# Shaping a minibinder against a HicB family protein

Our starting design is a 75-residue minibinder that lies across a helix and neighbouring strands of a HicB family protein from Thiomonas.

Target: MAEYSFEIVSRNVDLGGGWALRLLEDGEERGGGVYPLAAYQGATAKEAGKMALAEALAEAESWIDTRRGGADELRADAP

Starting binder: SPAKRAAFEEAKSRLAELLRSGGPDSRAVIRAVVDVIIAYWEENGEENLTITPETFRSVLRTVAEENGIPFSDSQ

Predicted structure:
Amino acid sequence: MAEYSFEIVSRNVDLGGGWALRLLEDGEERGGGVYPLAAYQGATAKEAGKMALAEALAEAESWIDTRRGGADELRADAP
Amino acid sequence: SPAKRAAFEEAKSRLAELLRSGGPDSRAVIRAVVDVIIAYWEENGEENLTITPETFRSVLRTVAEENGIPFSDSQ
């Protein structure tokens, strides 16, 4: 059984700022994404950073939920 | 600073309101958690924190406990 986790880390401002998502399986990166400030128009840099982080977290939670949901179904304890 | 402390407390209040509603949109909860995290960092002068599932869960647990809201780790 694999352990699923994530890390969301700040990005260097010279690379566009924002956040980077690392999706982890047993501590090894299996996927991820980049959420630069430029993707969030019409906001201050601070608000763009919050929007980027929220989107990274939403993706991370969805990924984890999909993996854990599949594992739960293997137990045959469906409601 | 008092202003930053107030912003942090307000962010926690907004999250508590969402948790009390008994079925909030997960995107709204995520945004409220982000606001709490950023306000905490701004008040404490911290920058290079990595956000993990433990970070997310810790924020939810702390706010729920401070407000007497039932909290489950199964989210």
């Amino acid at each position: 059984m694999a352990e699923y986790s994530f890390e969301i880390v700040s990005r260097n401002v010279d690379l566009g700022g924002g956040w980077a998502l690392r999706l982890l399986e047993d501590g090894e990166e299996r996927g991820g994404g980049v959420y630069p400030l430029a993707a969030y128009q019409g906001a201050t840099a601070k608000e763009a950073g919050k929007m980027a982080l929220a989107e990274a977290l939403a993706e991370a939670e969805s990924w984890i939920d999909t993996r854990r949901g599949g594992a739960d179904e293997l137990r045959a304890d469906a409601p | 600073s008092p202003a930053k402390r107030a912003a942090f407390e307000e962010a926690k209040s907004r999250l508590a309101e969402l948790l009390r509603s008994g079925g909030p949109d997960s995107r709204a909860v995520i945004r409220a958690v982000v606001d709490v995290i950023i306000a905490y960092w701004e008040e404490n002068g911290e920058e290079n924190l990595t956000i993990t599932p433990e970070t997310f869960r810790s924020v939810l647990r702390t706010v729920a406990e401070e407000n007497g809201i039932p909290f489950s780790d199964s989210q």

The binder's second helix lays Ile30, Val34 and Ile38 along the target helix, over target Lys50, Leu53, Ala54, Leu57 and Ala58. Binder Asp35 and Glu42 form salt bridges with target Lys50 and Lys46, respectively. In the following loop, binder Ile51 pairs its backbone with target Ile8, and the third helix brings binder Phe56 against target Leu57 and Glu61.

Every structure here is modelled, so every effect on binding is a prediction rather than a measurement. Each round alters the current lead, the best design so far, and only improvements carry forward. Residues belong to the binder unless marked as the target's.

## Round 1

Problem: If asparagine 48 to histidine were adopted, would it be worth keeping?

Solution: Not especially; predicted binding barely changes. Either loop residue only grazes target Ser10, and small shifts elsewhere bring no net benefit.

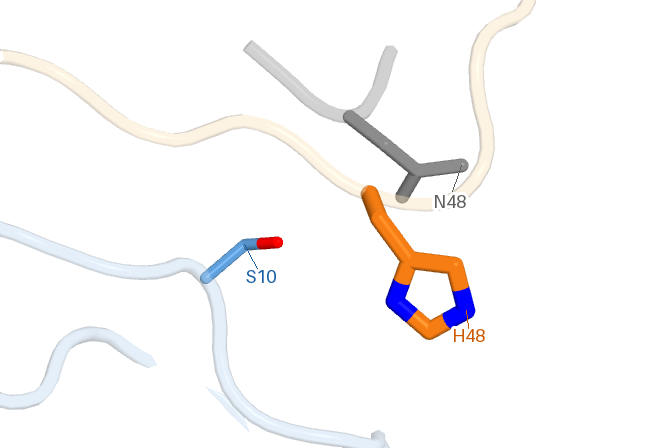
Asparagine 48 to histidine near target Ser10, with the old side chain gray, the new one orange and the target's residues blue. The close-ups each come from a single predicted structure, whose polar contacts are dashed; some don't hold up in repeat predictions, and the text doesn't count them.

## Round 2

Problem: Would you expect arginine 31 to tyrosine to destabilise the complex?

Solution: No, modelled stability stays about the same. On the second helix, arginine skims target Glu47 and Ala54. Tyrosine settles against that alanine, while Arg27 loses touch with target Ala58.

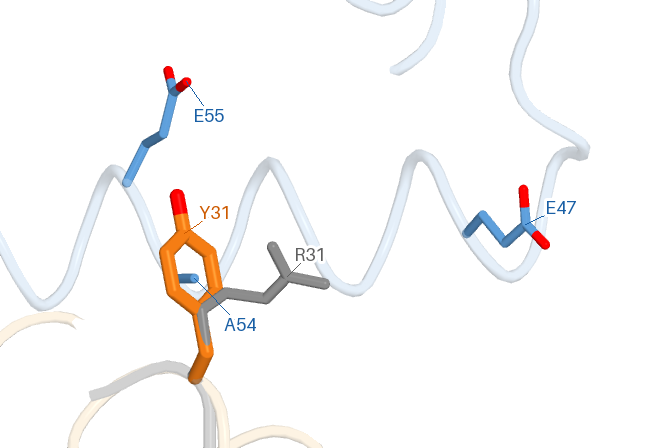
Arginine 31 to tyrosine, with target Glu47, Ala54 and Glu55.

## Round 3

Problem: How does arginine 27 to histidine, together with asparagine 48 to glutamate, affect predicted binding?

Solution: Neutral. His27, on the second helix, gives up arginine's contact with target Ala58, and position 48 still only brushes target Ser10. Neither position seems to bear much load.

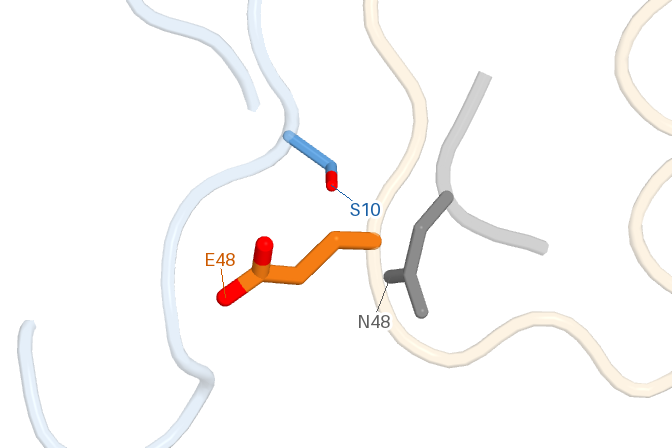
Asparagine 48 to glutamate, with target Ser10.

## Round 4

Problem: Is phenylalanine 56 to tryptophan likely to strengthen binding?

Solution: No, it is predicted to be neutral. Phenylalanine rests on target Leu57 and Glu61, whereas the larger ring finds no lasting contact, suggesting that this packing contributes little.

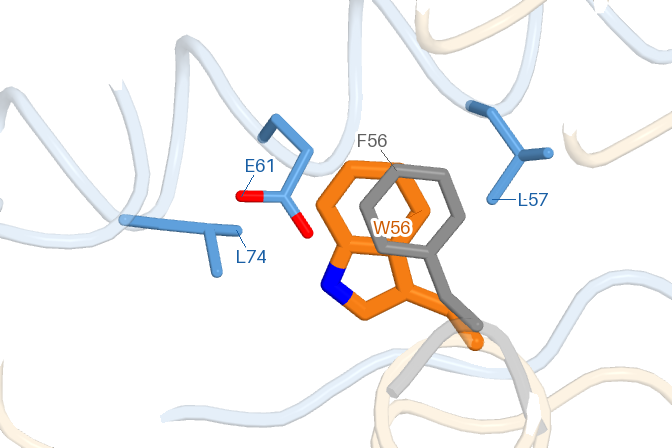
Phenylalanine 56 to tryptophan, with target Leu57, Glu61 and Leu74.

## Round 5

Problem: True or false: relative to the current lead, glutamate 42 to glutamine would favor binding.

Solution: False; computed binding is essentially unaffected. Uncharged glutamine still leans on target Lys46 but loses the salt bridge. New contacts elsewhere, including a hydrogen bond from the Leu49 backbone to target Ser10, may compensate.

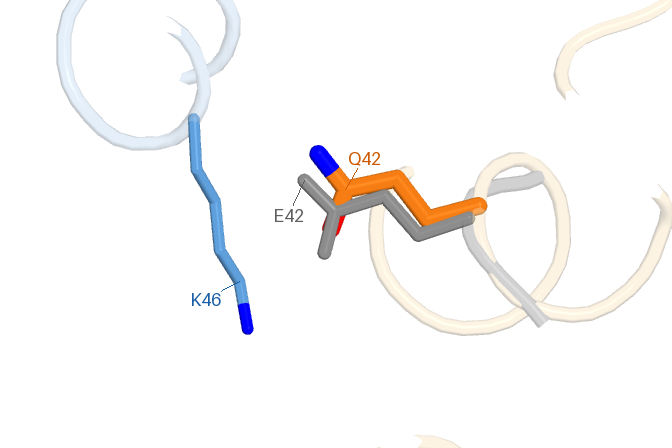
Glutamate 42 to glutamine beside target Lys46, with the old binder laid onto the new pose.

## Round 6

Problem: Is binding enhanced by isoleucine 38 to leucine?

Solution: No, it is essentially unaltered in the model. Leucine keeps the contact with target Lys50 and also reaches target Trp19 and Leu53. Touching more residues need not make a better design.

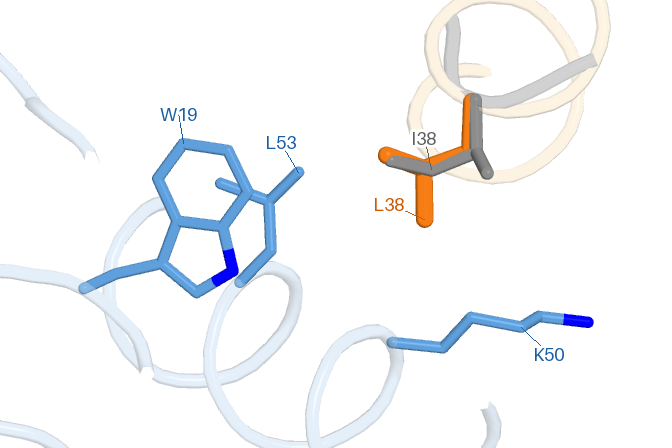
Isoleucine 38 to leucine, with target Trp19, Lys50 and Leu53.

## Round 7

Problem: Would phenylalanine 56 to leucine be worth keeping for binding purposes?

Solution: Not especially; predicted binding hardly moves. Leucine stays against target Leu57 and lets go of target Glu61, so an aromatic ring appears dispensable here. The starting design remains the current lead.

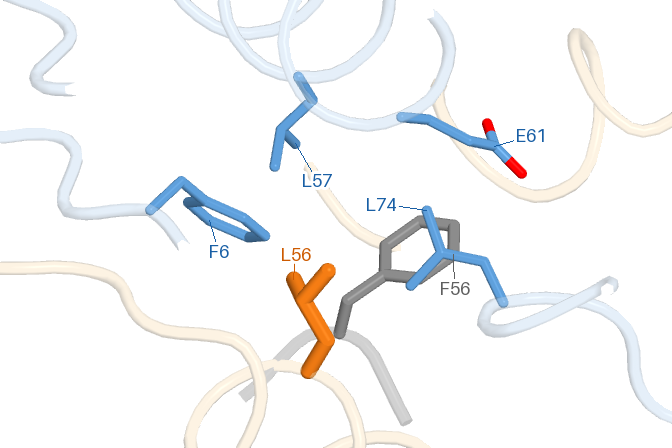
Phenylalanine 56 to leucine, with target Phe6, Leu57, Glu61 and Leu74.

## Round 8

Problem: Would you expect isoleucine 38 to valine to destabilise the complex?

Solution: No, the complex is predicted to be stabilised, and Val38 joins the current lead. Valine, one carbon smaller, rests on target Lys50 as isoleucine does. Elsewhere, Arg31 approaches that similarly charged lysine and Thr50 loses its packing against target Val9. These contacts do not explain the gain.

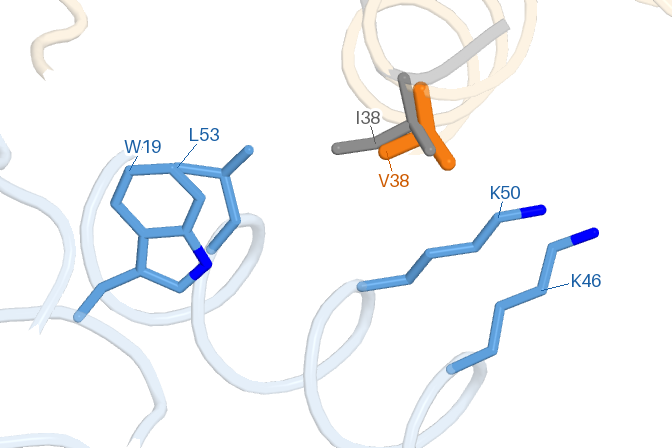
Isoleucine 38 to valine, with target Trp19, Lys46, Lys50 and Leu53.

## Round 9

Problem: What is the predicted effect of phenylalanine 56 to tyrosine on binding?

Solution: Neutral. In the current lead, phenylalanine only skims target Leu57 and Glu61. Tyrosine sits more firmly against both, while Arg31 loses a salt bridge to target Glu47 and moves away from target Lys50. Phe56 stays.

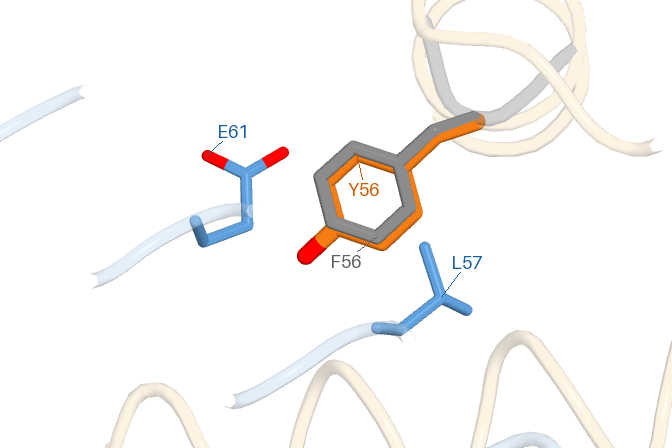
Phenylalanine 56 to tyrosine, with target Leu57 and Glu61.

## Round 10

Problem: Is aspartate 35 to tyrosine likely to strengthen binding?

Solution: No, it is predicted to weaken it. Tyrosine lies against target Lys50 and hydrogen-bonds to target Glu47, but aspartate's salt bridge to the lysine disappears, as does the bridge from Arg31 to target Glu47. The charge pairs are probably worth more than their replacements.

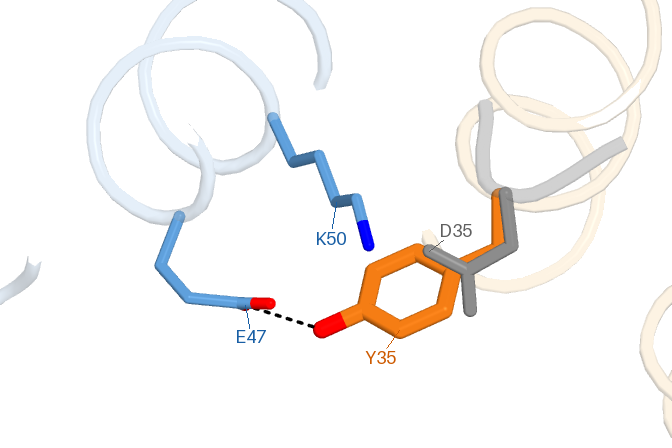
Aspartate 35 to tyrosine, with target Glu47 and Lys50.

## Round 11

Problem: True or false: threonine 50 to valine plus isoleucine 51 to methionine would favor binding.

Solution: True, by prediction, and both loop substitutions enter the current lead. Position 50 shifts from target Glu7 to target Val9, a natural partner for valine. Methionine preserves the backbone hydrogen bond to target Ile8, while its long, flexible side chain meets target Ile8 and Leu57 instead of target Trp19. Leu49 now covers that tryptophan. Better hydrophobic packing is a plausible cause, but this round cannot divide the credit.

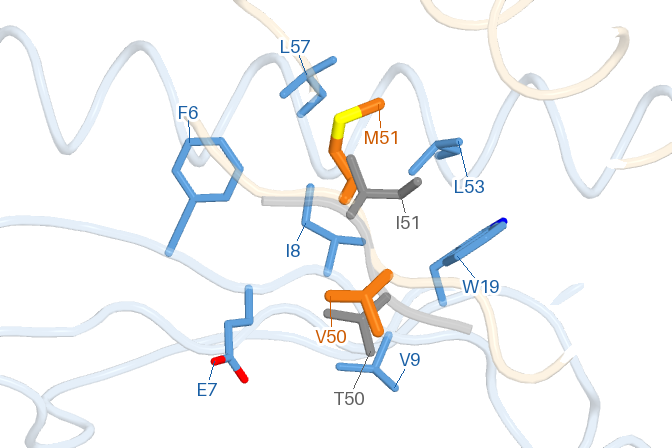
Threonine 50 to valine and isoleucine 51 to methionine, with target Glu7, Ile8, Val9, Trp19 and Leu57.

## Round 12

Problem: Is binding enhanced by isoleucine 30 to arginine?

Solution: No, predicted binding is diminished. Arginine still touches target Leu57 and Ala58 and gains a salt bridge with target Glu61, but it leaves target Ala54, and Met51 comes off target Leu57. This nonpolar patch probably suits a hydrophobic side chain better.

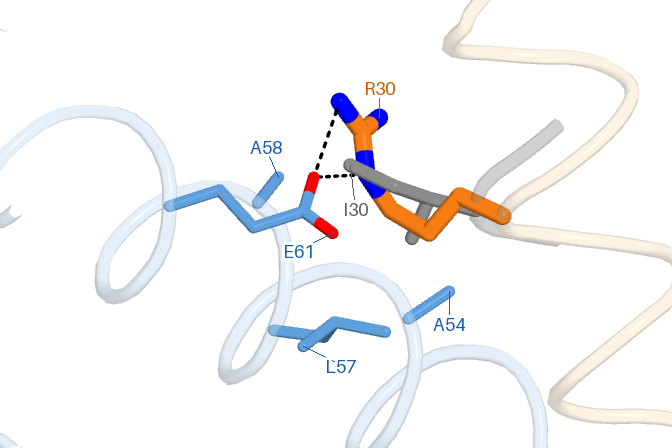
Isoleucine 30 to arginine, with target Ala54, Leu57, Ala58 and Glu61.

## Round 13

Problem: If alanine 39 to aspartate were adopted, would it be worth keeping?

Solution: Yes, predicted binding improves, and Asp39 joins the current lead. Alanine, on the second helix, has no lasting contact with the target. Aspartate forms salt bridges with target Lys46 and Lys50, which probably outweigh some packing lost elsewhere.

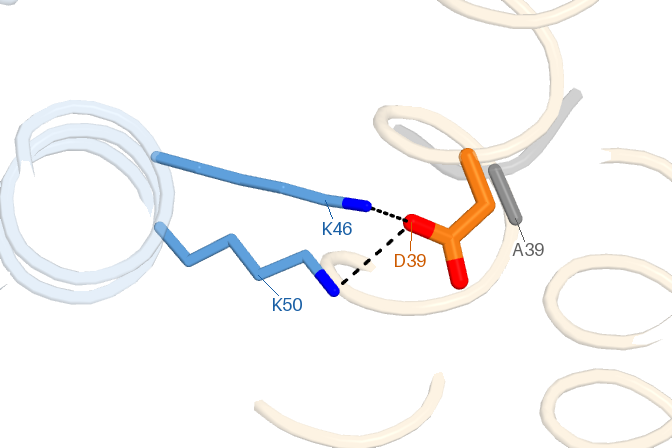
Alanine 39 to aspartate, with target Lys46 and Lys50.

## Round 14

Problem: Would you expect leucine 49 to valine to destabilise the complex?

Solution: No, computed stability stays about level. The shorter loop residue stops packing against target Ser10, but keeps its backbone hydrogen bonds to that serine and its contact with target Trp19. That appears sufficient, though with no gain, Leu49 stays.

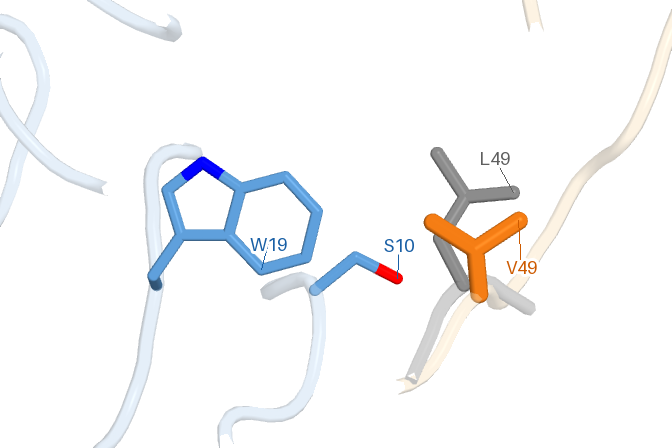
Leucine 49 to valine, with target Ser10 and Trp19.

## Round 15

Problem: What is the predicted effect of methionine 51 to valine on binding?

Solution: Negative. Valine retains the backbone bond to target Ile8 and touches target Leu53, but loses methionine's packing against target Ile8 and Leu57. It seems too short to span the target's strand and helix.

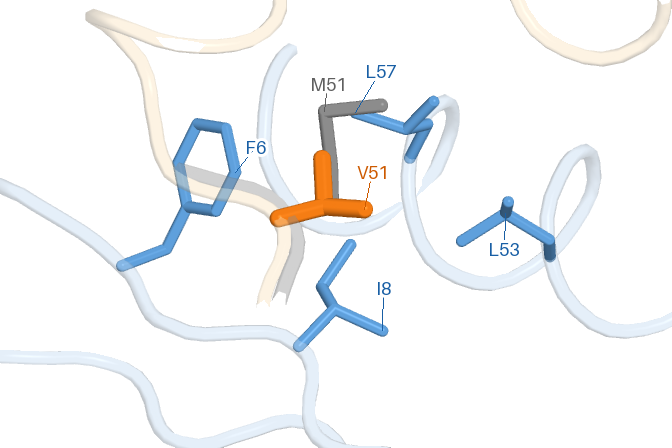
Methionine 51 to valine, with target Phe6, Ile8, Leu53 and Leu57.

## Round 16

Problem: Is valine 50 to threonine likely to strengthen binding?

Solution: No, the prediction is neutral, and Val50 stays. Valine rests on target Val9, while threonine merely brushes that strand. Since this reversal makes so little difference, Met51 probably supplies most of the gain in round 11.

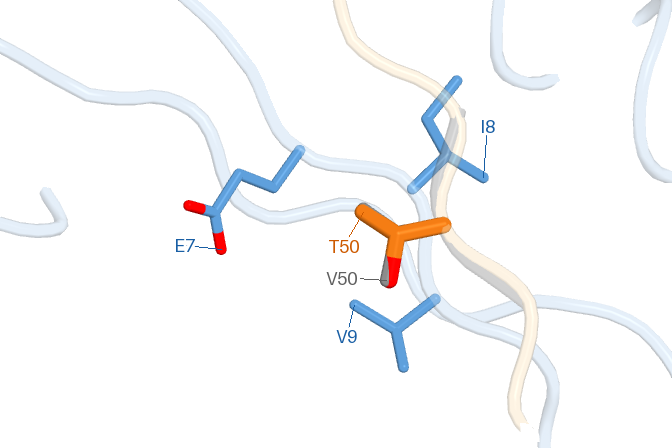
Valine 50 to threonine, with target Glu7, Ile8 and Val9.

## Round 17

Problem: True or false: leucine 49 to valine plus methionine 51 to valine would favor binding.

Solution: False; the pair is predicted to disfavor it. Val51 again loses the packing against target Ile8 and Leu57. Val49 now loses its backbone bonds to target Ser10 and scarcely reaches target Trp19. The single substitutions point to position 51 as the main cause, and suggest that methionine helps seat the loop when position 49 is shortened.

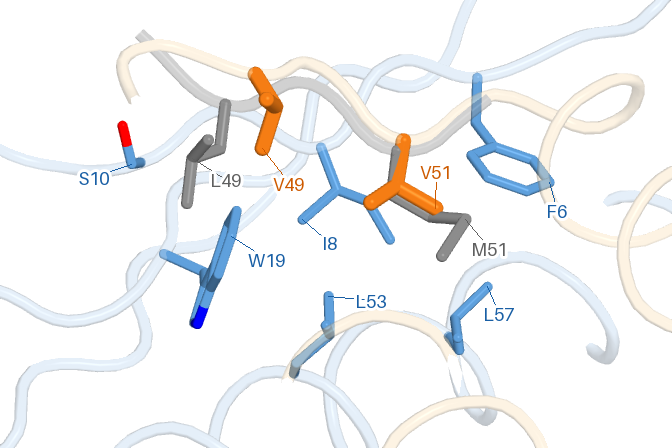
Leucine 49 to valine and methionine 51 to valine, with target Ile8, Ser10, Trp19, Leu53 and Leu57.

## Round 18

Problem: Is binding enhanced by tryptophan 41 to arginine?

Solution: No, modelled binding is diminished. This second-helix position trades packing against target Trp19 for a hydrogen bond to target Ser10. Leu49 also loses its contact with that tryptophan and its backbone pairing with that serine, so Trp41 may brace the loop.

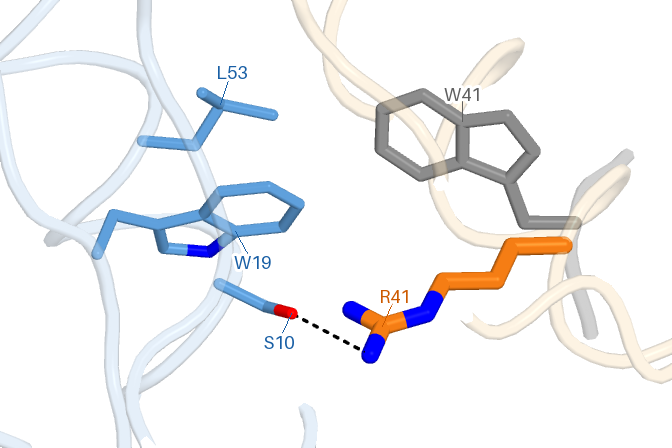
Tryptophan 41 to arginine, with target Ser10, Trp19 and Leu53.

## Round 19

Problem: Would aspartate 39 to arginine be worth keeping for binding purposes?

Solution: No, predicted binding declines, and Asp39 stays. The salt bridges to target Lys46 and Lys50 give way to a positive charge that probably repels both. Arg31 also loses its bridge to target Glu47.

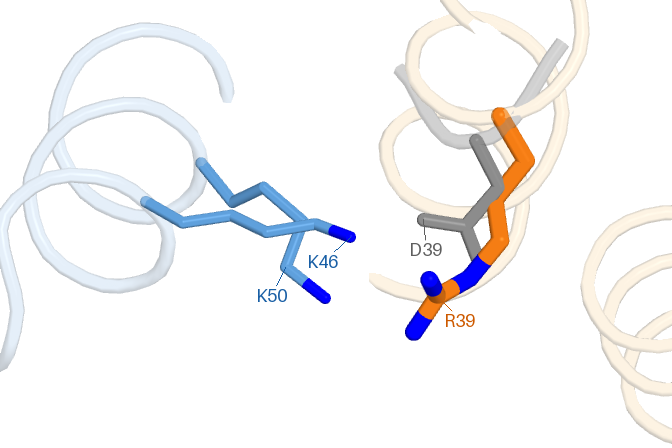
Aspartate 39 to arginine, with target Lys46 and Lys50.

## The resulting design

The best design comes from round 13 and is predicted to bind far better than the start, with a confidently modelled interface. It carries isoleucine 38 to valine, alanine 39 to aspartate, threonine 50 to valine and isoleucine 51 to methionine.

Final binder: SPAKRAAFEEAKSRLAELLRSGGPDSRAVIRAVVDVIVDYWEENGEENLVMTPETFRSVLRTVAEENGIPFSDSQ

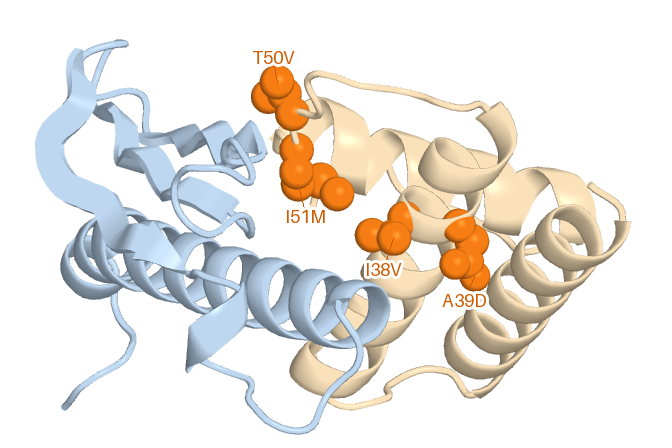
The whole final complex, with the target pale blue, the binder pale orange and side chains that differ from the start as orange spheres.

## What does this target want from a binder?

Along the target helix, the predictions favor hydrophobic Ile30 over target Ala54, Leu57 and Ala58, with Val34 packing alongside, although that position is never varied. They favor negative charge facing target Lys46 and Lys50, supplied by Asp35 and Asp39; the charge on Glu42 appears less important. Valine is preferred at position 38, for reasons the contacts leave open.

Along the target strands, they favor a loop whose backbone pairs with target Ile8 and Ser10, a long hydrophobic Met51 reaching across to the helix, and Trp41 with leucine or valine at position 49 against target Trp19. Positions 48, 50 and 56 tolerate the alternatives tried.

The predictions argue against shortening Met51 to valine, trading Asp35 for an aromatic ring, and placing arginine at the hydrophobic positions 30 and 41 or opposite the target's lysines at position 39.